Minibinder variants against a DUF4404 family protein

The target is a DUF4404 family protein from Methylococcaceae, possibly a single domain of it.

Target sequence: MSQQKLNDVIHELKNQIASLEVSDAQAKQKLQSLVEGLEEKLRSPADAGHHHGLVEEVRDSVEHFEVEHPRITAILNDLMMTLSNMGI

Starting binder sequence: SREEARKLIKKYAEEFEEEIKKFIKENPGLTAAEVIEYFAEKVAEKARKEIKVSADFLLRHAMFSVYEVLYKIKNQ

Structure prediction before any mutation:
Amino acid sequence: MSQQKLNDVIHELKNQIASLEVSDAQAKQKLQSLVEGLEEKLRSPADAGHHHGLVEEVRDSVEHFEVEHPRITAILNDLMMTLSNMGI
Amino acid sequence: SREEARKLIKKYAEEFEEEIKKFIKENPGLTAAEVIEYFAEKVAEKARKEIKVSADFLLRHAMFSVYEVLYKIKNQ
Repeated sequence: MSQQKLNDVIHELKNQIASLEVSDAQAKQKLQSLVEGLEEKLRSPADAGHHHGLVEEVRDSVEHFEVEHPRITAILNDLMMTLSNMGI
Repeated sequence: SREEARKLIKKYAEEFEEEIKKFIKENPGLTAAEVIEYFAEKVAEKARKEIKVSADFLLRHAMFSVYEVLYKIKNQ
């Protein structure tokens, strides 16, 4: 259940990354790195240390995207809550 | 400013630490997300009285700050 929800959020985030303009290259790279970490989490869900680091990356991304990207911000909020339910 | 609001949210979330501990004990069936949502609303409402930023901004950052308090509780 939680892994399917995480996979759904990853898919939605990839769609948003594909829509980002070239001028947002650093932001795009940051989201791509986050996606890679999430995909690794799907393969190894028991790593609690990696989990906390992912939440910190989500927070950093929210701070970057929240002014001009409300849809990406909403997805990142969903992601934070999904990760929280997988373990703290 | 947004930075000031994030600092205030962090402070208020930390002030709820003992109440969060009690709430978890009294409600052992709640998920982490449910606990975070419950206290993030309280933190955001308290901050709204002190600083003028959007309600969405306050709640969003309250969720992260309450998450960090919950992490501390579980990983002392």

All structures and binding outcomes here are computed predictions, with no experiment behind them.

The first variant is A32F/S65D. In the starting binder, Ala32 on helix 2 rests against the target's Ser84 and Ile88, and Ser65 on helix 3 hydrogen-bonds to the target's Arg59. The variant is predicted to bind better and becomes the best design so far. Phe32 covers the target's Gly87 and Ile88, and Asp65 forms a salt bridge with Arg59. Added nonpolar contact and charge pairing are both plausible gains, though their shares cannot be separated.

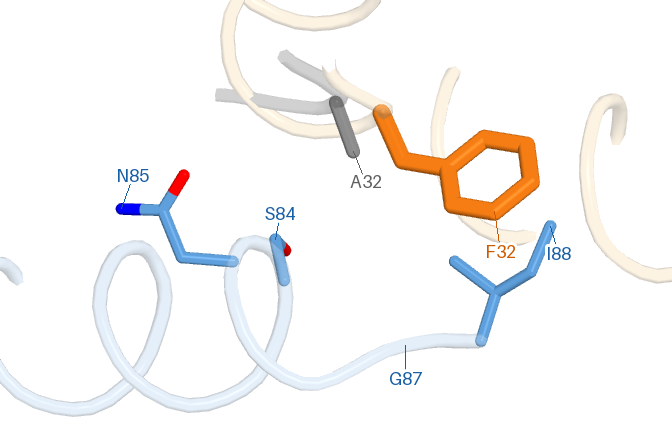
A32F beside target Ser84, Asn85, Gly87 and Ile88, with the old side chain gray, the new one orange and the target's residues blue. Throughout, dashed lines are the polar contacts of just the one model drawn; the text goes by what most predictions agree on, which may be fewer bonds.

Next comes R6W/Y67L. The binder's Arg6, on helix 1, only grazes the target's Glu63 and Glu66, while Tyr67, on helix 3, lies against the target's His52, Val55, Met80 and Ile88. Predicted binding is far worse, and neither replacement is kept. Trp6 finds no stable partner, and Leu67 retains only Val55 and Met80. Leucine probably cannot span the patch that the ring covers, although Trp6 may add to the loss.

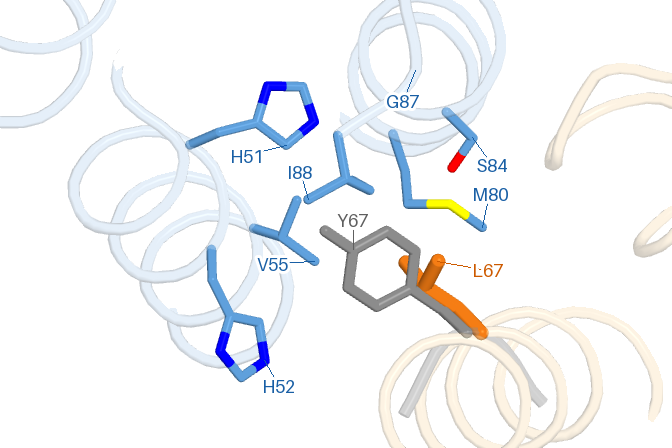
Y67L among target His52, Val55, Met80 and Ile88.

E37L/D65R changes the binder's Glu37, which leans on the target's Met81 from helix 2, and Asp65, the partner of the target's Arg59. This variant is predicted to bind worse than the best design so far and is dropped. Leu37 makes no lasting contact, and Arg65 puts a positive charge near Arg59. Trading a salt bridge for repulsion is a likely cost, with the lost Met81 contact a possible second.

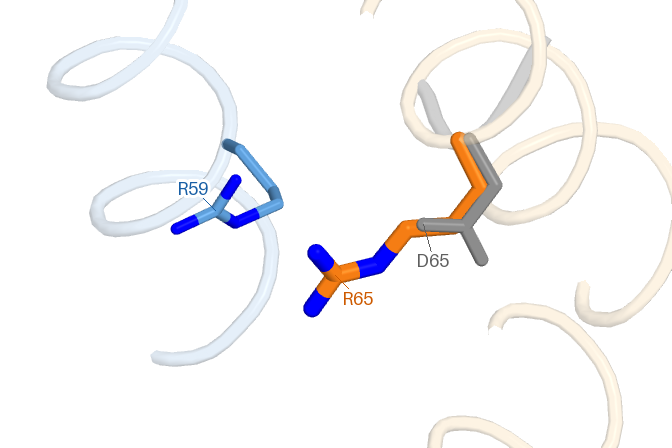
D65R next to target Arg59.

E68K/Y71T alters two residues on binder helix 3. Glu68 touches and hydrogen-bonds to the target's His52, despite sitting near the like-charged Glu56, and Tyr71 contacts the target's His52 and Ile88. The pair is predicted to bind far worse and is discarded. Neither new side chain engages the target steadily, and the binder's Tyr67 also loses His52. Lysine might seem a better neighbor for Glu56, but any such benefit appears outweighed by giving up His52.

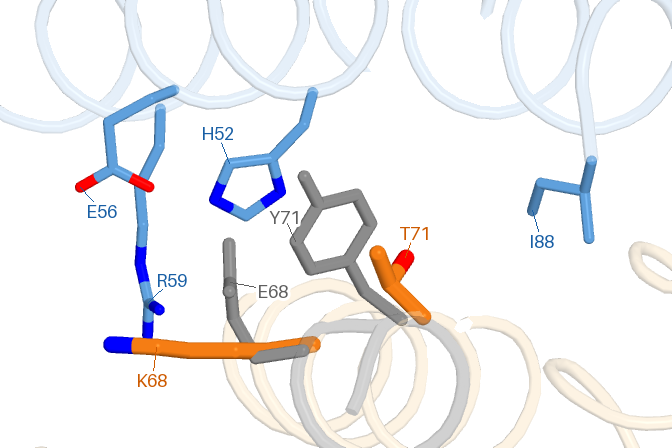
E68K and Y71T near target His52, Glu56, Arg59 and Ile88.

I36H is a single replacement on binder helix 2, where Ile36 just brushes the target's Ser84. The model predicts better binding, so His36 joins Phe32 and Asp65 in the best design so far. The histidine hydrogen-bonds to Ser84. The binder's Phe32 now reaches that serine too, as Ala33 loses it, and Phe64 gains a backbone hydrogen bond with the target's Arg59. The likely advantage is that an imidazole can pair with the serine's polar groups, which isoleucine's side chain cannot.

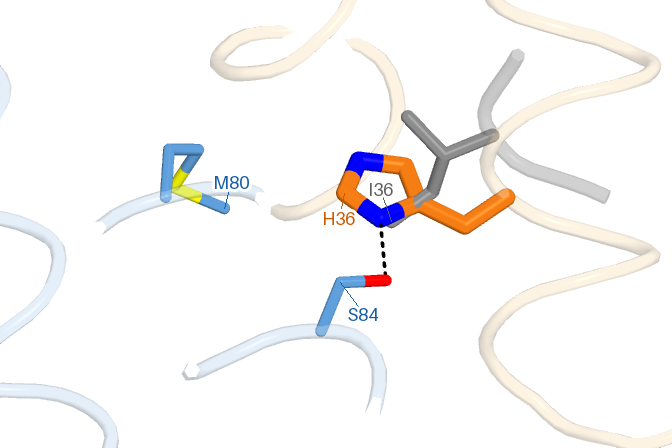
I36H beside target Met80 and Ser84.

In F32I/E37Y, the binder gives up Phe32, spread over the target's Ser84, Gly87 and Ile88, and Glu37, against the target's Met81. It is predicted to bind about as well as the best design so far, which stays unchanged. Ile32 keeps only Ile88, and Tyr37 has no steady contact. Meanwhile the binder's Leu70 settles against Ile88, and Lys74 hydrogen-bonds to that residue's backbone. These gains may offset the losses, suggesting some latitude on helix 2.

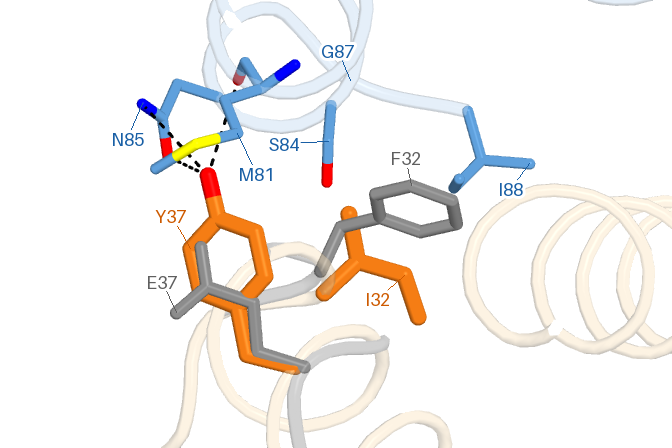
F32I and E37Y near target Met81, Ser84, Gly87 and Ile88.

R60W/Y71S acts at two places along binder helix 3. Arg60 lies along the target's Val62, Glu66, Thr73 and Asn77 and forms a salt bridge with Glu66, while Tyr71 meets the target's His52 and Ile88. The prediction is for far worse binding, and the variant is set aside. The binder cannot be placed reliably, so there are no new contacts to read. Tryptophan lacks arginine's charge and flexibility, and serine lacks tyrosine's surface; either could be responsible.

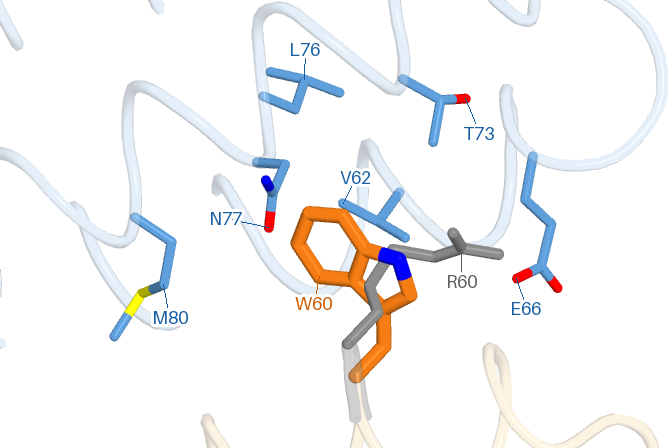
R60W among target Val62, Glu66, Thr73 and Asn77.

F57L/F64Q replaces two phenylalanines on binder helix 3. Phe57 touches the target's Glu66, and Phe64 sits among the target's Val58, Arg59, Val62 and Met80, with its backbone hydrogen bond to Arg59. This variant is predicted to bind far worse and is not retained. Its position on the target is uncertain. A polar glutamine seems poorly suited to the largely nonpolar site around Phe64, but the effect of Leu57 is not isolated.

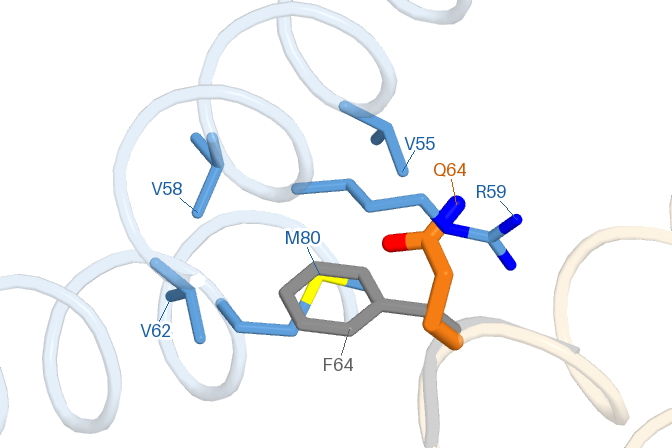
F64Q laid onto the earlier design's pose, with target Val55, Val58, Arg59, Val62 and Met80.

Y67T/Y71H changes both tyrosines of binder helix 3. Each contacts the target's His52 and Ile88, and Tyr67 also reaches the target's Val55 and Met80. Binding is predicted to be far worse, so the tyrosines stay. Thr67 holds only Val55, His71 scarcely reaches Ile88, and the binder's Glu68 and Lys74 lose close contact with His52 and Ile88, respectively. Smaller, more polar side chains probably leave this patch poorly covered.

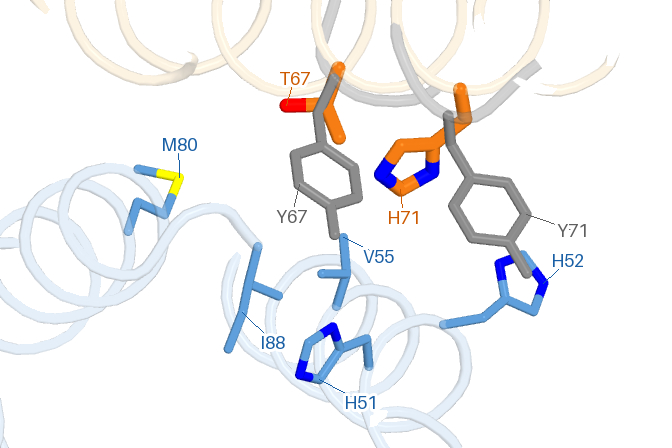
Y67T and Y71H facing target His52, Val55, Met80 and Ile88.

R2E/E68Y involves the binder's Arg2, on helix 1 and in marginal contact with the target's Val67, and Glu68, the hydrogen-bond partner of the target's His52. The result is far worse predicted binding, and both replacements are dropped. No trustworthy arrangement of the complex emerges. Losing the carboxylate at His52 is one possible cause, and bringing a negative charge toward the target's Glu63 and Glu66 is another.

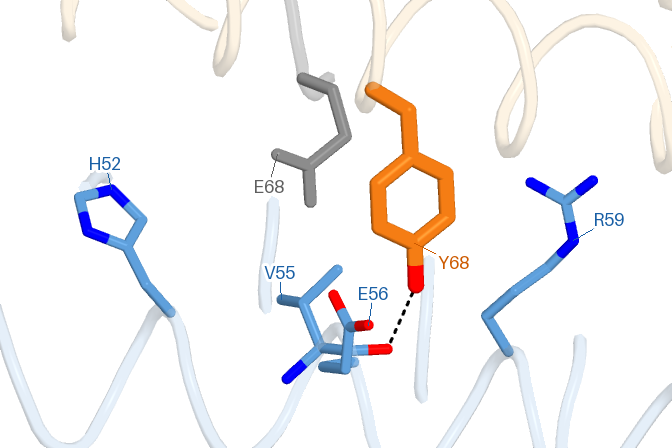
E68Y near target His52, Val55, Glu56 and Arg59.

H61N replaces the histidine on binder helix 3 that hydrogen-bonds to the target's Glu66. On its own, this change is predicted to make binding far worse, and His61 remains. Asn61 bonds to the target's Arg59 instead, and the binder's Phe64 loses its backbone bond to that arginine. A new salt bridge from binder Arg6 to target Glu63 does not rescue the variant. Asparagine may be too short to reach Glu66, and a hydrogen bond to a different partner is apparently no substitute.

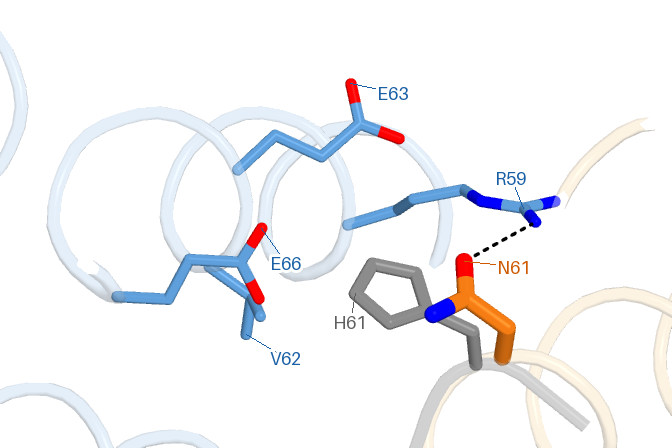
H61N among target Arg59, Val62, Glu63 and Glu66.

Y67F/Y71W returns to the binder's tyrosines, Tyr67 against the target's His52, Val55, Met80 and Ile88, and Tyr71 against His52 and Ile88. This pair is predicted to bind better and is carried forward as part of the best design so far. All those contacts survive, while Phe67 adds the target's His51 and Trp71 adds its Ala48. Dropping a hydroxyl may let the first ring sit more snugly, and the larger indole offers more surface, but neither is tested alone.

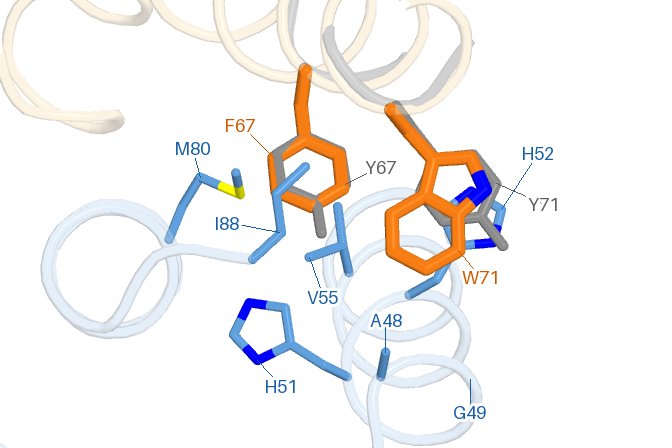
Y67F and Y71W with target Ala48, His51, His52, Val55, Met80 and Ile88.

L70P changes a residue of binder helix 3 that has only a glancing contact with the target's Ile88. The variant is predicted to bind far worse and is rejected. The model gives it no dependable placement. So light a contact hardly explains the loss. More likely, proline, which lacks a backbone NH, distorts the helix that presents Phe67, Glu68 and Trp71.

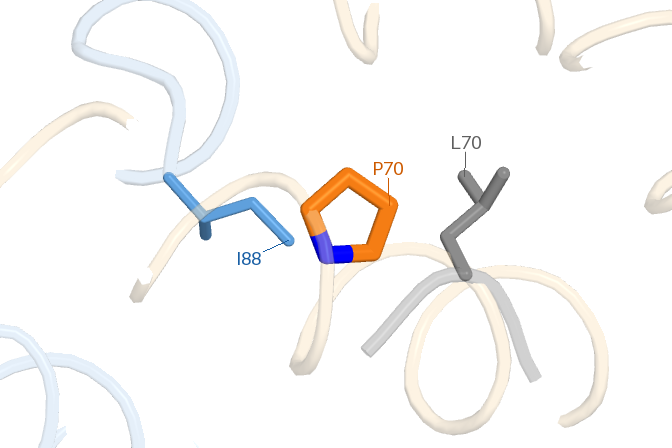
L70P laid onto the earlier design's pose, near target Ile88.

A33V/E68V puts valine in place of the binder's Ala33, which touches the target's Asn85 from helix 2, and Glu68, which bonds to the target's His52. Far worse binding is predicted, and the best design so far stands. How the chains would meet is unresolved. Val68 cannot supply the side-chain hydrogen bond, and Val33 may crowd Asn85. Lysine, tyrosine and valine at position 68 all accompany large losses, though always alongside another replacement.

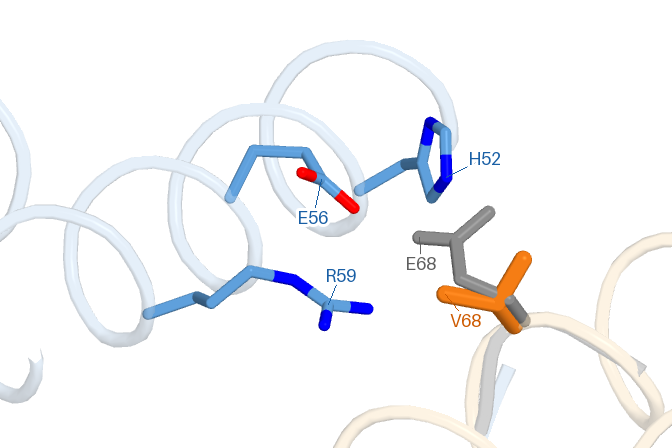
E68V laid onto the earlier design's pose, near target His52, Glu56 and Arg59.

R6M replaces the binder's Arg6, which now rests against the target's Glu63. Predicted binding is essentially unchanged, and the replacement is not adopted. Met6 touches the same glutamate, and the binder's Phe64 picks up the target's Val55. A positive charge seems dispensable here, even beside an acidic residue.

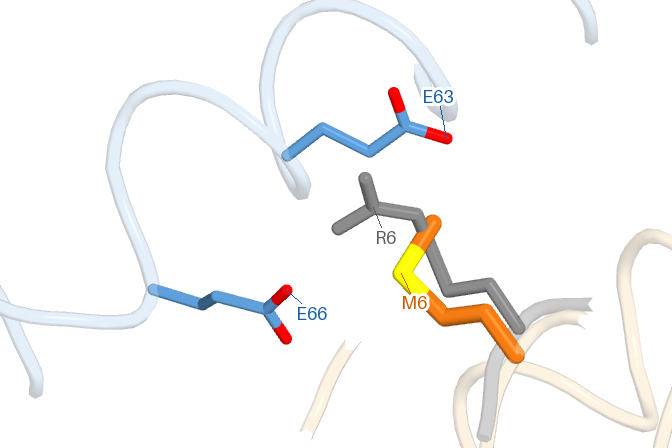
R6M beside target Glu63 and Glu66.

R60S/F67M removes the binder's Arg60, with its salt bridge to the target's Glu66 and contacts with Val62, Thr73 and Asn77, and Phe67, which meets the target's His51, His52, Val55, Met80 and Ile88. The variant is predicted to bind far worse and goes no further. Ser60 manages only a hydrogen bond to Asn77. Met67 keeps Val55 and Met80 and gains the target's Ser84, but loses the histidines and Ile88. The missing salt bridge and the missing ring probably both matter.

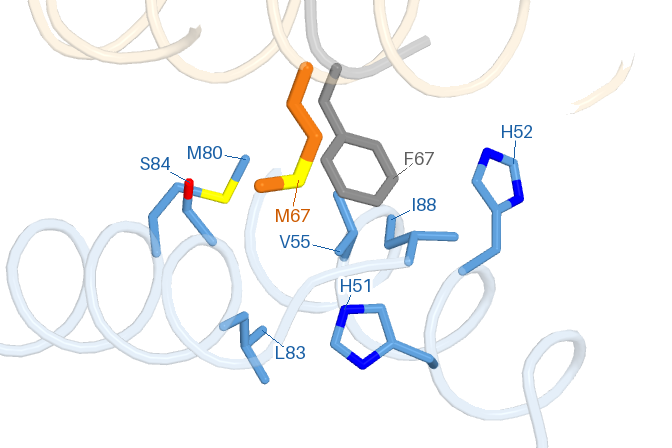
F67M among target His51, His52, Val55, Met80, Ser84 and Ile88.

F32Y/F64L changes the binder's Phe32, over the target's Ser84, Gly87 and Ile88, and Phe64, against the target's Val58, Arg59, Val62 and Met80. This combination is predicted to bind far worse and is not kept. Tyr32 touches only Ile88, while Leu64 preserves the backbone bond and the other contacts but loses Val58. Since Ile32 shows a similar retreat in a variant with no net penalty, suspicion falls on Leu64 underfilling its site, though the tyrosine hydroxyl could also be costly.

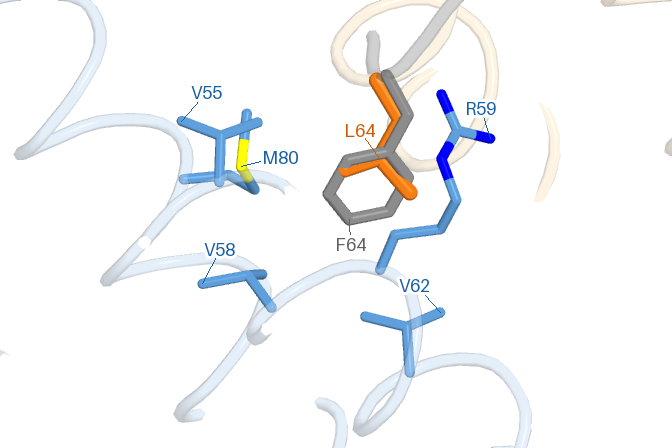
F64L among target Val55, Val58, Arg59, Val62 and Met80.

The best design overall is A32F/I36H/S65D/Y67F/Y71W. It is predicted to bind far better than the starting binder, with a confidently modelled interface.

Final binder sequence: SREEARKLIKKYAEEFEEEIKKFIKENPGLTFAEVHEYFAEKVAEKARKEIKVSADFLLRHAMFDVFEVLWKIKNQ

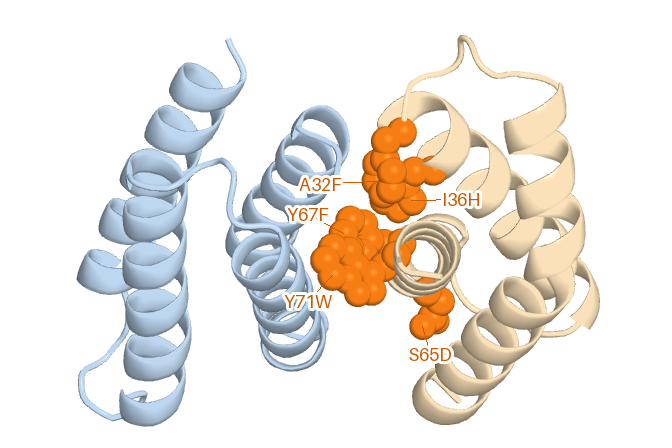
The final complex, with the target pale blue, the binder pale orange and the side chains that differ from the start as orange spheres.

The predictions favor a binder whose intact helix 3 carries most of the interface on large aromatic side chains. Phe64 fills the site formed by the target's Val58, Arg59, Val62 and Met80, while Phe67 and Trp71 together cover the target's Ala48, His51, His52, Val55, Met80 and Ile88. Around these rings they favor specific polar partners: binder Arg60 and His61 for target Glu66, Asp65 for Arg59, Glu68 for His52 and, from helix 2, His36 for Ser84. A nonpolar residue at binder position 32 suits the target's Ile88, and positions 6 and 37 appear more forgiving.

The evidence is most direct for the single replacements at binder positions 6, 36, 61 and 70, and the rest is inferred from pairs. The predictions argue against smaller or nonaromatic residues at 64, 67 and 71, a positive charge at 65, giving up Arg60, His61 or Glu68, and proline within helix 3.